Scientist: What is the target, and where does the binder sit?

Colleague: It is the DNA repair protein RadC from Gammaproteobacteria, possibly just one domain. The site spans helices near its N-terminus and neighbouring loops. Every structure and binding outcome here is a model's prediction, not a measurement.

Scientist: The target sequence is MKLLSELSEQELIEEAKNILYKRMLNEGKELDSPKAVRDYLHLALGEEEREVFAVIFLNNRHQVIEFEKMFFGTIDSSAVYPREIAKAALKHNSAALIIAHNHPSGDMTPSNADKQITTRIVDAMGLLDIRVLDHFIVGNDSPYSFAEHGLL

The starting design, a 67-residue minibinder, is DEDEEVLERIGRLAERAFDREERSLERLAEVSGDESRRRAARRVRRRLRALRLIASIFLEERERLRQ

Structure prediction before any mutation:
Amino acid sequence: MKLLSELSEQELIEEAKNILYKRMLNEGKELDSPKAVRDYLHLALGEEEREVFAVIFLNNRHQVIEFEKMFFGTIDSSAVYPREIAKAALKHNSAALIIAHNHPSGDMTPSNADKQITTRIVDAMGLLDIRVLDHFIVGNDSPYSFAEHGLL
Amino acid sequence: DEDEEVLERIGRLAERAFDREERSLERLAEVSGDESRRRAARRVRRRLRALRLIASIFLEERERLRQ
């Protein structure tokens, strides 16, 4: 394994993401830090030049299981498939999810399409007793939280 | 030690990103197309913010190791 001083810029970014991912895992304890989630998502999605839709999978104790980038390109009801999210959640034995996507423009304001797809996902997951805890939008600044703004 | 070398390298990356931003803004003054200019400026700002966040992460981690 290379020394940190030998890493390229991209490798330093990946190591920073690894540090943040470990903070989000919280030593196997319940996820309790919105800051840890925001910082991780900021680095994981912030450099994407197109829209990327991602999911953090959590178990019934709200411990993080896995992070997946699932859909790529314009994020709307025709590009995001709740059935694929459900399949991944069942594969991971998830009880809860945090969903996220970036806006390459940098503007973190939810669009109507963002709100509509969020509702569709919440409804679909609800049929499977899987909770959607939040939706984060990643842009130029700290990610926007649907839950903090009363949209979840 | 290793942590200090990483922070120094991040500092050099930040300086290069800042220099890239200055050159990009100079080139944008010469290019038509407001949308192309805005996209380039957004990319540079995003990169600078990411590098600042990375630096803060490694500084925080160094502080944790001291405890």

How do they meet?

Colleague: The binder's first helix lies along target Leu4 to Leu12. Its second helix sets Leu53, Ile54, Ile57 and Phe58 on a largely hydrophobic target surface, with Glu60 and Glu61 forming salt bridges to target Arg23.

Scientist: What do R42S, I54L, E61L and R64W do to the binder?

Colleague: The design ranks lower, with no reliable placement. Ile54 had packed against target Ile13, Ala16 and Leu43, while Arg42 hydrogen-bonded to the backbone of target Ser105. Leu61 cannot keep the salt bridge, so lost polar contacts may contribute.

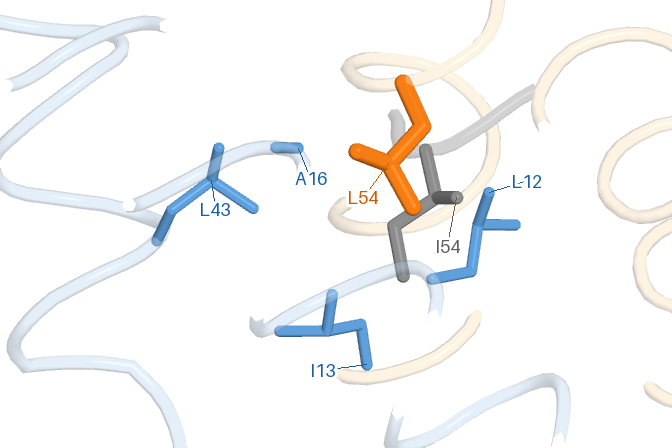
I54L near target Ile13, Ala16 and Leu43, with the old side chain gray, the new one orange and target residues blue. Here and below, any dashes link polar atoms that lie close in one sampled model; the text goes by what most predictions agree on, which may be fewer bonds.

Scientist: And I57Q, F58Y, E60D and R64K?

Colleague: These are predicted to be harmful, and the pose is uncertain. Ile57 and Phe58 had covered target Ala16, Ile19 and Leu20 between them. An amide and a hydroxyl plausibly suit that greasy surface poorly.

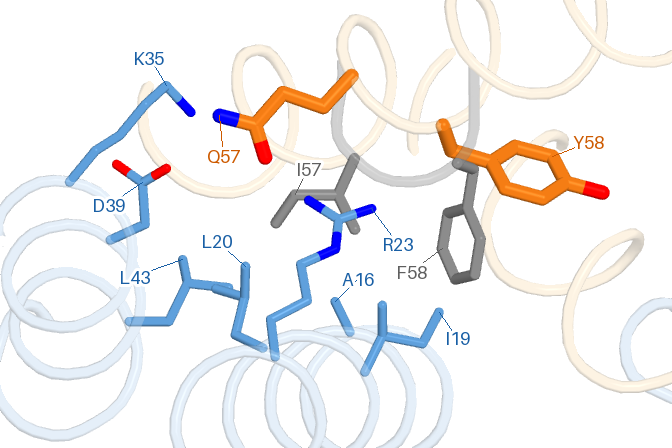
F58Y and I57Q near target Ala16, Ile19 and Leu20, with the variant laid onto the earlier pose.

Scientist: What about I10L with E61Q?

Colleague: This ranks higher and becomes the working design. Leu10 packs against target Leu4, where isoleucine only grazed target Leu12. Gln61 trades the salt bridge for a hydrogen bond to target Arg23 and also rests on target Ile19. A neutral amide may suit this border between charged and hydrophobic surface, though either change could be responsible.

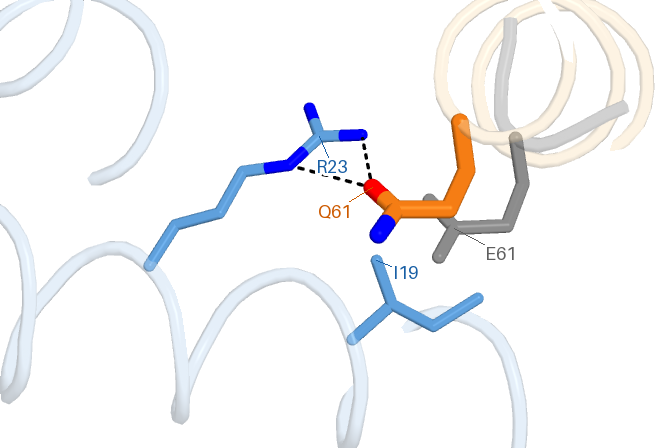
E61Q beside target Ile19 and Arg23.

Scientist: How do L13F, L51P, I54A and F58W fare?

Colleague: They rank far lower, without a dependable pose. All replace packing residues, including Leu13 against target Leu4 and Phe58 against target Leu12, Glu15, Ala16 and Ile19. Proline may also disrupt the second helix, since it lacks the backbone hydrogen a helix needs.

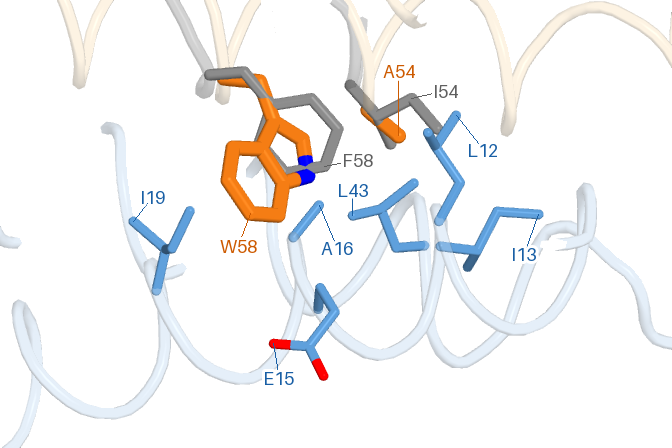
F58W and I54A near target Leu12, Ala16, Ile19 and Leu43.

Scientist: Suppose the binder gets R47Y and Q61S.

Colleague: That is predicted to be very harmful, leaving the placement unresolved. Arg47 only brushed target Glu9 and Glu47, but its charge may suit those acids. Serine is probably too short to reach both target Ile19 and Arg23 as Gln61 did.

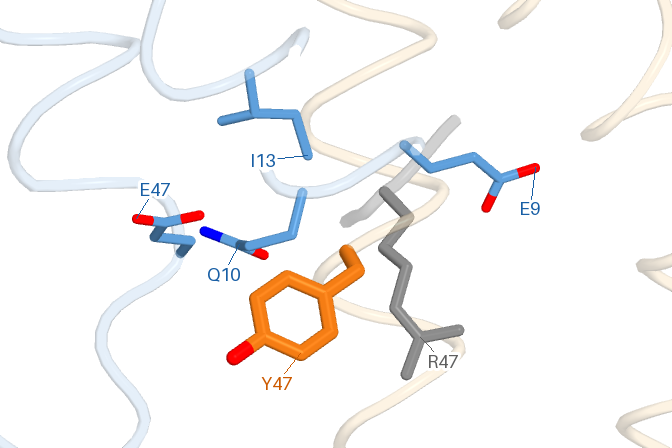
R47Y near target Glu9, Gln10, Ile13 and Glu47.

Scientist: And A17V with L53M?

Colleague: The pair ranks lower. Ala17 packed against target Glu9, whereas Val17 merely skims target Leu12, and branched valine is less comfortable in a helix. Met53 keeps leucine's contacts with target Asp39, His42 and Leu43, so those offer no explanation.

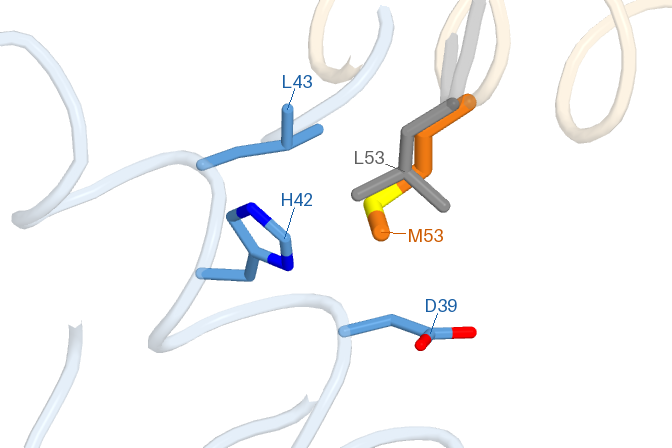
L53M beside target Asp39, His42 and Leu43.

Scientist: What happens with L10P and F58H?

Colleague: The design ranks much lower and has no trustworthy pose. Proline replaces the leucine on target Leu4 and may kink the first helix. Histidine is smaller and more polar than Phe58, probably a poorer cover for target Leu12, Ala16 and Ile19.

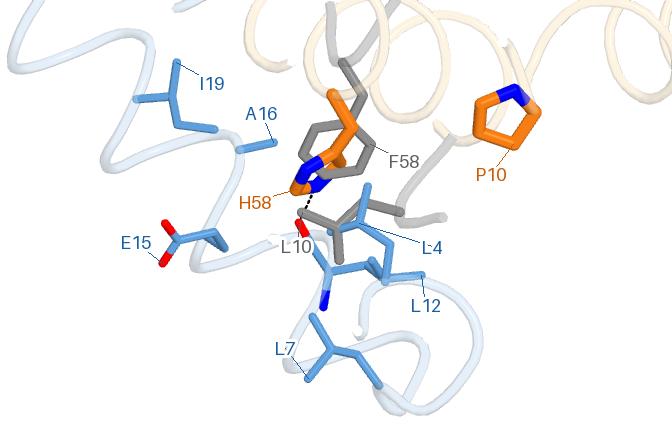
F58H and L10P near target Leu4, Leu12, Ala16 and Ile19.

Scientist: What about R20F and Q61N?

Colleague: They are predicted to be strongly harmful, and no clear pose emerges. Arg20 made only glancing contact with target Glu9. Asparagine keeps Gln61's amide but is a carbon shorter, so reaching target Ile19 and Arg23 may be harder.

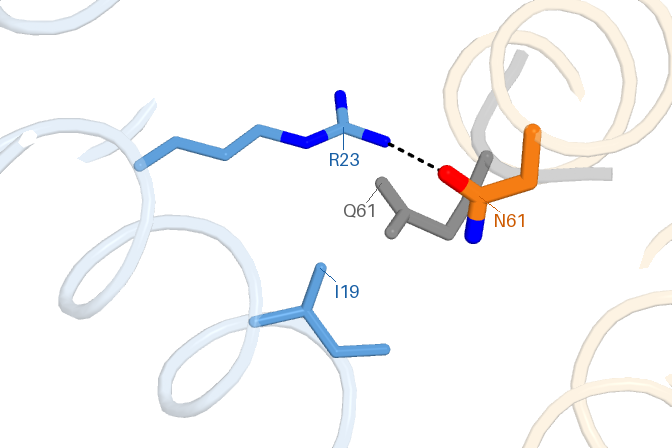
Q61N near target Ile19 and Arg23.

Scientist: How about I54A with E60D?

Colleague: This ranks far higher and becomes the working design. Ile54 packed against target Leu12, Ile13, Ala16 and Leu43, whereas alanine only grazes Leu12 and Ala16. Asp60 keeps the salt bridge to target Arg23. Meanwhile binder Arg43 gains packing on target Glu49, Arg46 on target Glu47, and Arg47 hydrogen-bonds to target Gln10. Less bulk may let the helix settle better, though neither change is isolated. Both appeared in lower-ranking designs, so their company matters.

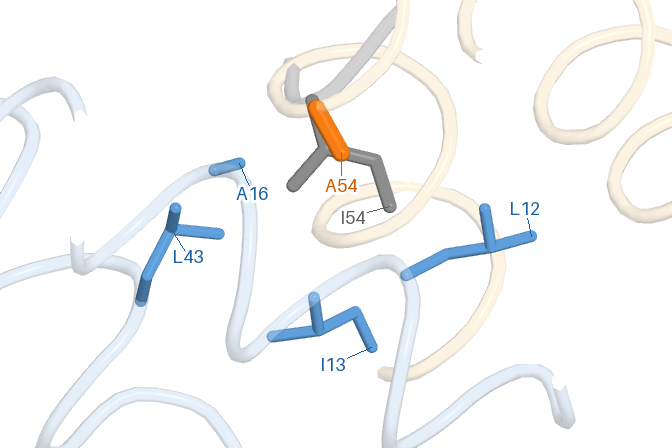
I54A near target Leu12, Ile13, Ala16 and Leu43.

Scientist: Take L10Y, R47Y, A54F and R64Q.

Colleague: Together they are predicted to be very harmful, with the pose in doubt. Tyrosine cannot make the salt bridges Arg47 has by now with target Glu9 and Glu47, and Gln64 gives up one with target Asp32. Phenylalanine may also crowd alanine's space.

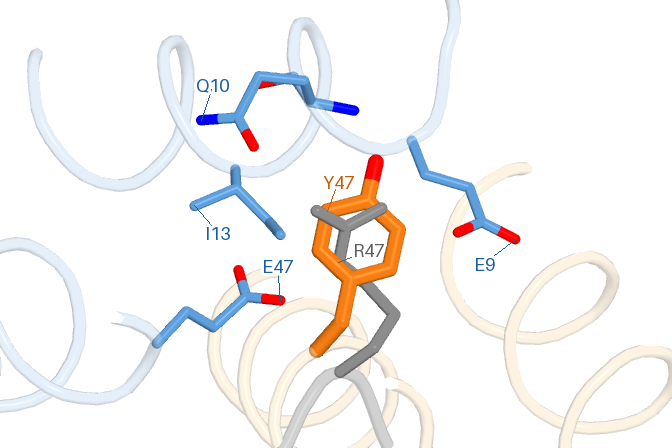
R47Y near target Glu9, Gln10 and Glu47, with the variant laid onto the earlier pose.

Scientist: And R20Y with A54G?

Colleague: That design ranks far lower. Tyr20 loses arginine's light touch on target Glu9, while Gly54, like alanine, hardly meets the target. The binder shifts, and its Arg9 and Leu13 leave target Leu4. Glycine's flexibility may loosen the helix.

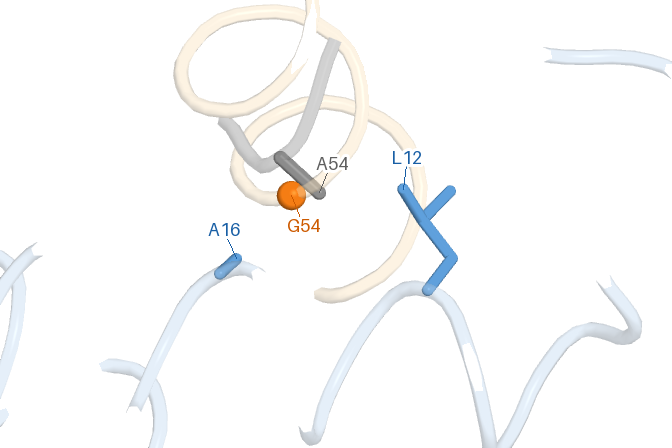
A54G near target Leu12 and Ala16.

Scientist: What do L10I and E21Q do?

Colleague: They are predicted to be very harmful. Yet Ile10 packs on target Leu4, which leucine now only brushes, and Gln21 replaces a like-charge encounter with target Glu9 by a hydrogen bond. The contacts do not explain the drop.

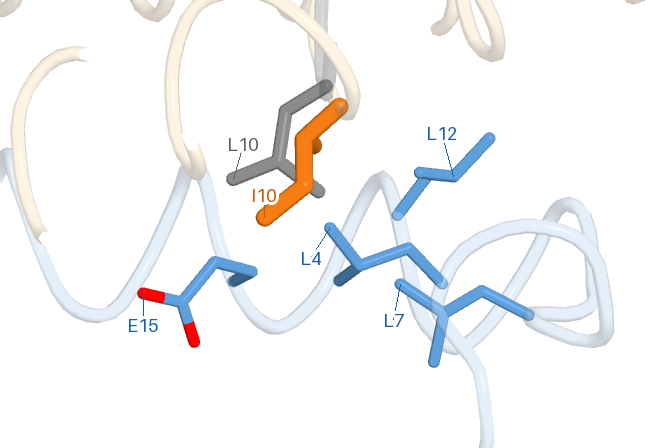
L10I near target Leu4, Leu7, Leu12 and Glu15.

Scientist: How do L13S and A17D compare?

Colleague: They rank much lower. Leu13 packed against target Leu4, Ser5 and Leu12, and Ala17 against target Glu9, but neither replacement holds a steady contact. Serine may be too short, and aspartate may be repelled by that glutamate.

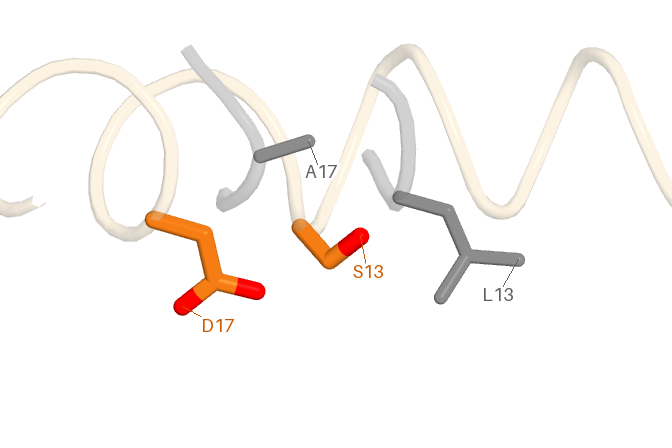
L13S and A17D, with the old binder laid onto the new pose and no target residue close enough to draw.

Scientist: What about A17D, R46K, L53A and Q61S?

Colleague: This also ranks far lower. Asp17 again loses target Glu9. Ala53 retains target Leu43 but drops Asp39 and His42, and Ser61 retains target Arg23 but drops Ile19. Lys46 preserves the hydrogen bond to target Pro104's backbone and adds one to Glu48's, so lost packing seems the likelier cause.

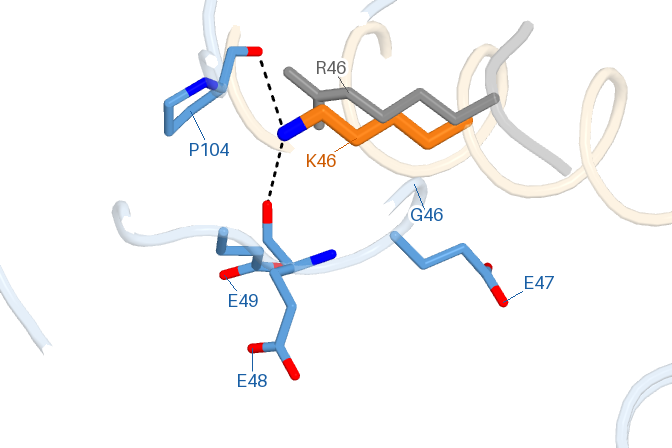
R46K near target Glu47, Glu48 and Pro104.

Scientist: And R9Y with R43K?

Colleague: The pair is predicted to be harmful. Tyr9 packs on target Leu4 as arginine did. Lys43 keeps the salt bridge with target Glu49 but loses the packing, perhaps because it lacks arginine's broad, flat tip.

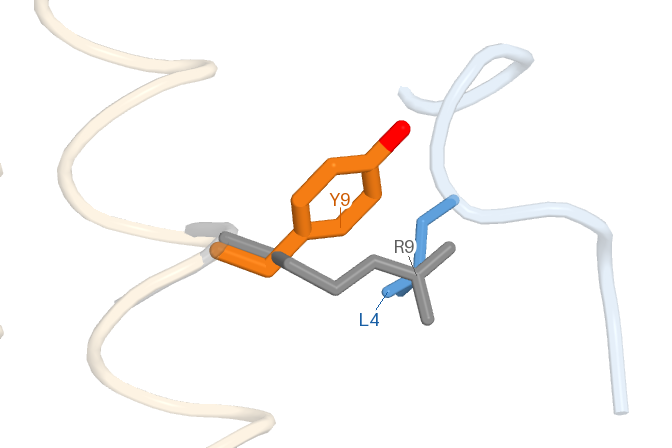
R9Y beside target Leu4.

Scientist: What comes of L13Q and R20W?

Colleague: They are predicted to be harmless, ranking about level, and are not carried forward. Gln13 leaves target Leu4 but keeps Leu12, packs on Glu6 and hydrogen-bonds to Leu7's backbone. Binder Arg16 gains a salt bridge with target Glu6, so polar contacts may compensate. Trp20 skims target Glu9 much as arginine did.

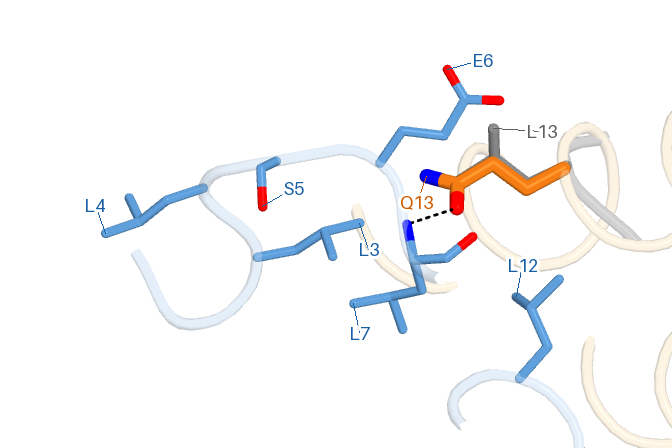
L13Q near target Leu4, Glu6, Leu7 and Leu12.

Scientist: How about E4V, A29L, R49N and I57V?

Colleague: These are predicted to be helpful, and this becomes the working design. Binder positions 4 and 29 have no lasting target contact before or after. Asn49 keeps only the backbone hydrogen bond from arginine's contacts with target Asn140. Val57 covers target Ala16, Ile19 and Leu20 as isoleucine did, with less bulk. No new contact accounts for the gain.

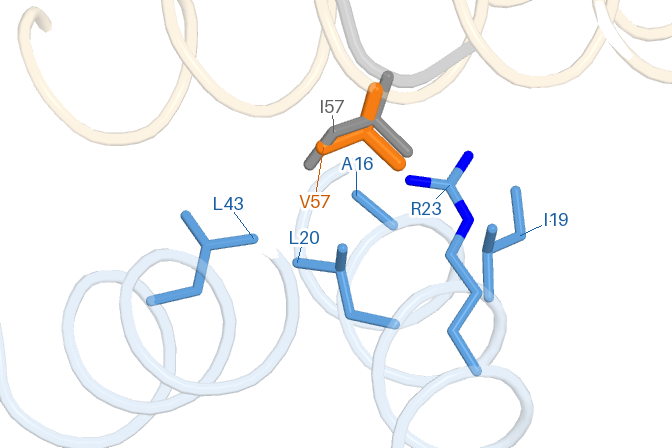
I57V beside target Ala16, Ile19 and Leu20.

Scientist: Consider V6D, E21F, R43Q and R46L.

Colleague: The design ranks far lower. Asp6 loses valine's packing on target Leu4, and Phe21 leaves target Glu9. Gln43 still touches target Glu49 but without a salt bridge. Leu46 gives up target Glu47 and the Pro104 hydrogen bond, resting on target Asn140 instead. Removing positive charge beside this acidic loop probably contributes.

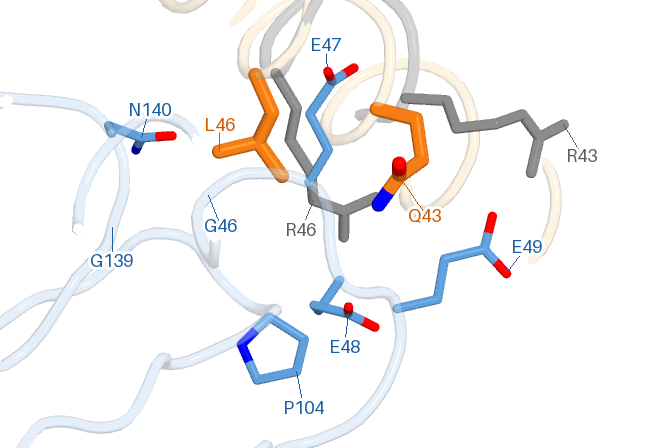
R46L and R43Q near target Glu47, Glu49, Pro104 and Asn140.

Scientist: And R46L with V57W?

Colleague: That is predicted to be highly harmful, with no convincing placement. Leucine's side chain cannot make Arg46's hydrogen bond to target Pro104, and tryptophan may be too large for valine's place against target Ala16, Ile19 and Leu20.

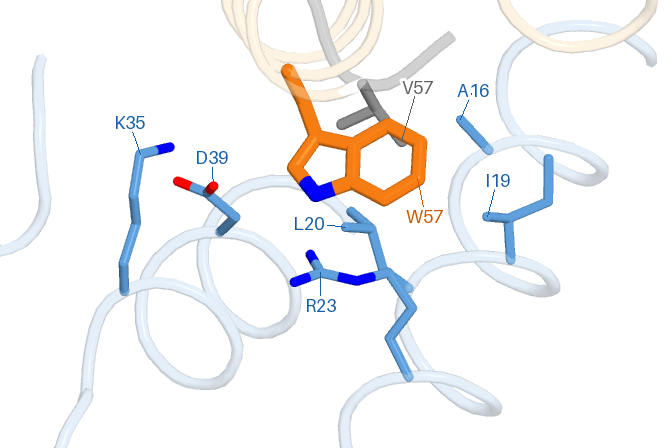
V57W near target Ala16, Ile19 and Leu20.

Scientist: Which design is best overall?

Colleague: The one carrying E4V, I10L, A29L, R49N, I54A, I57V, E60D and E61Q. It ranks far higher than the start, with a confidently predicted interface. Its sequence is DEDVEVLERLGRLAERAFDREERSLERLLEVSGDESRRRAARRVRRRLNALRLAASVFLDQRERLRQ

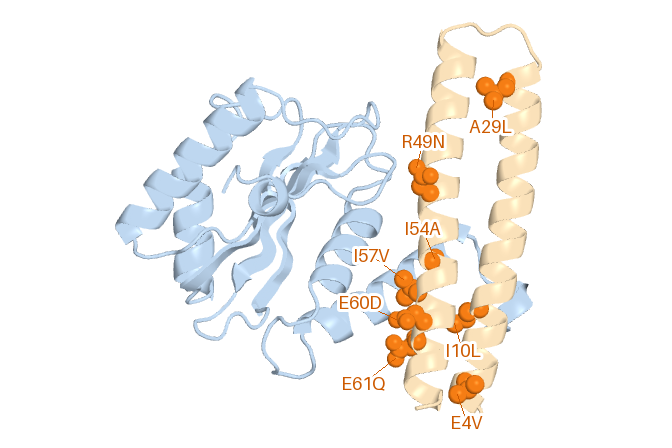
The final complex, with the target pale blue, the binder pale orange and side chains that differ from the start as orange spheres.

Scientist: So what does this target want from a binder?

Colleague: Since changes always came in groups, single-position preferences are inferences. The predictions favor a second helix with Leu53, a modest aliphatic residue at 57 and Phe58 covering target Leu12, Ala16, Ile19, Leu20 and Leu43, with a small alanine at 54. At one end, they favor an acid at 60 and glutamine at 61 facing target Arg23. At the other, they favor arginines at 43, 46 and 47 against target Glu49, Glu47 and Glu9, with side chains at 46 and 49 able to hydrogen-bond to the backbones of target Pro104 and Asn140.

On the first helix, they favor Val6, Arg9 and Leu13 around target Leu4, though glutamine is tolerated at 13, along with Leu10 and a small Ala17 beside target Glu9. They argue against proline or glycine within the helices, large rings at 54 or 57, polar replacements at 57 or 58, shorter side chains at 61, an acid at 17, and removing the positive charges that face the target's glutamates.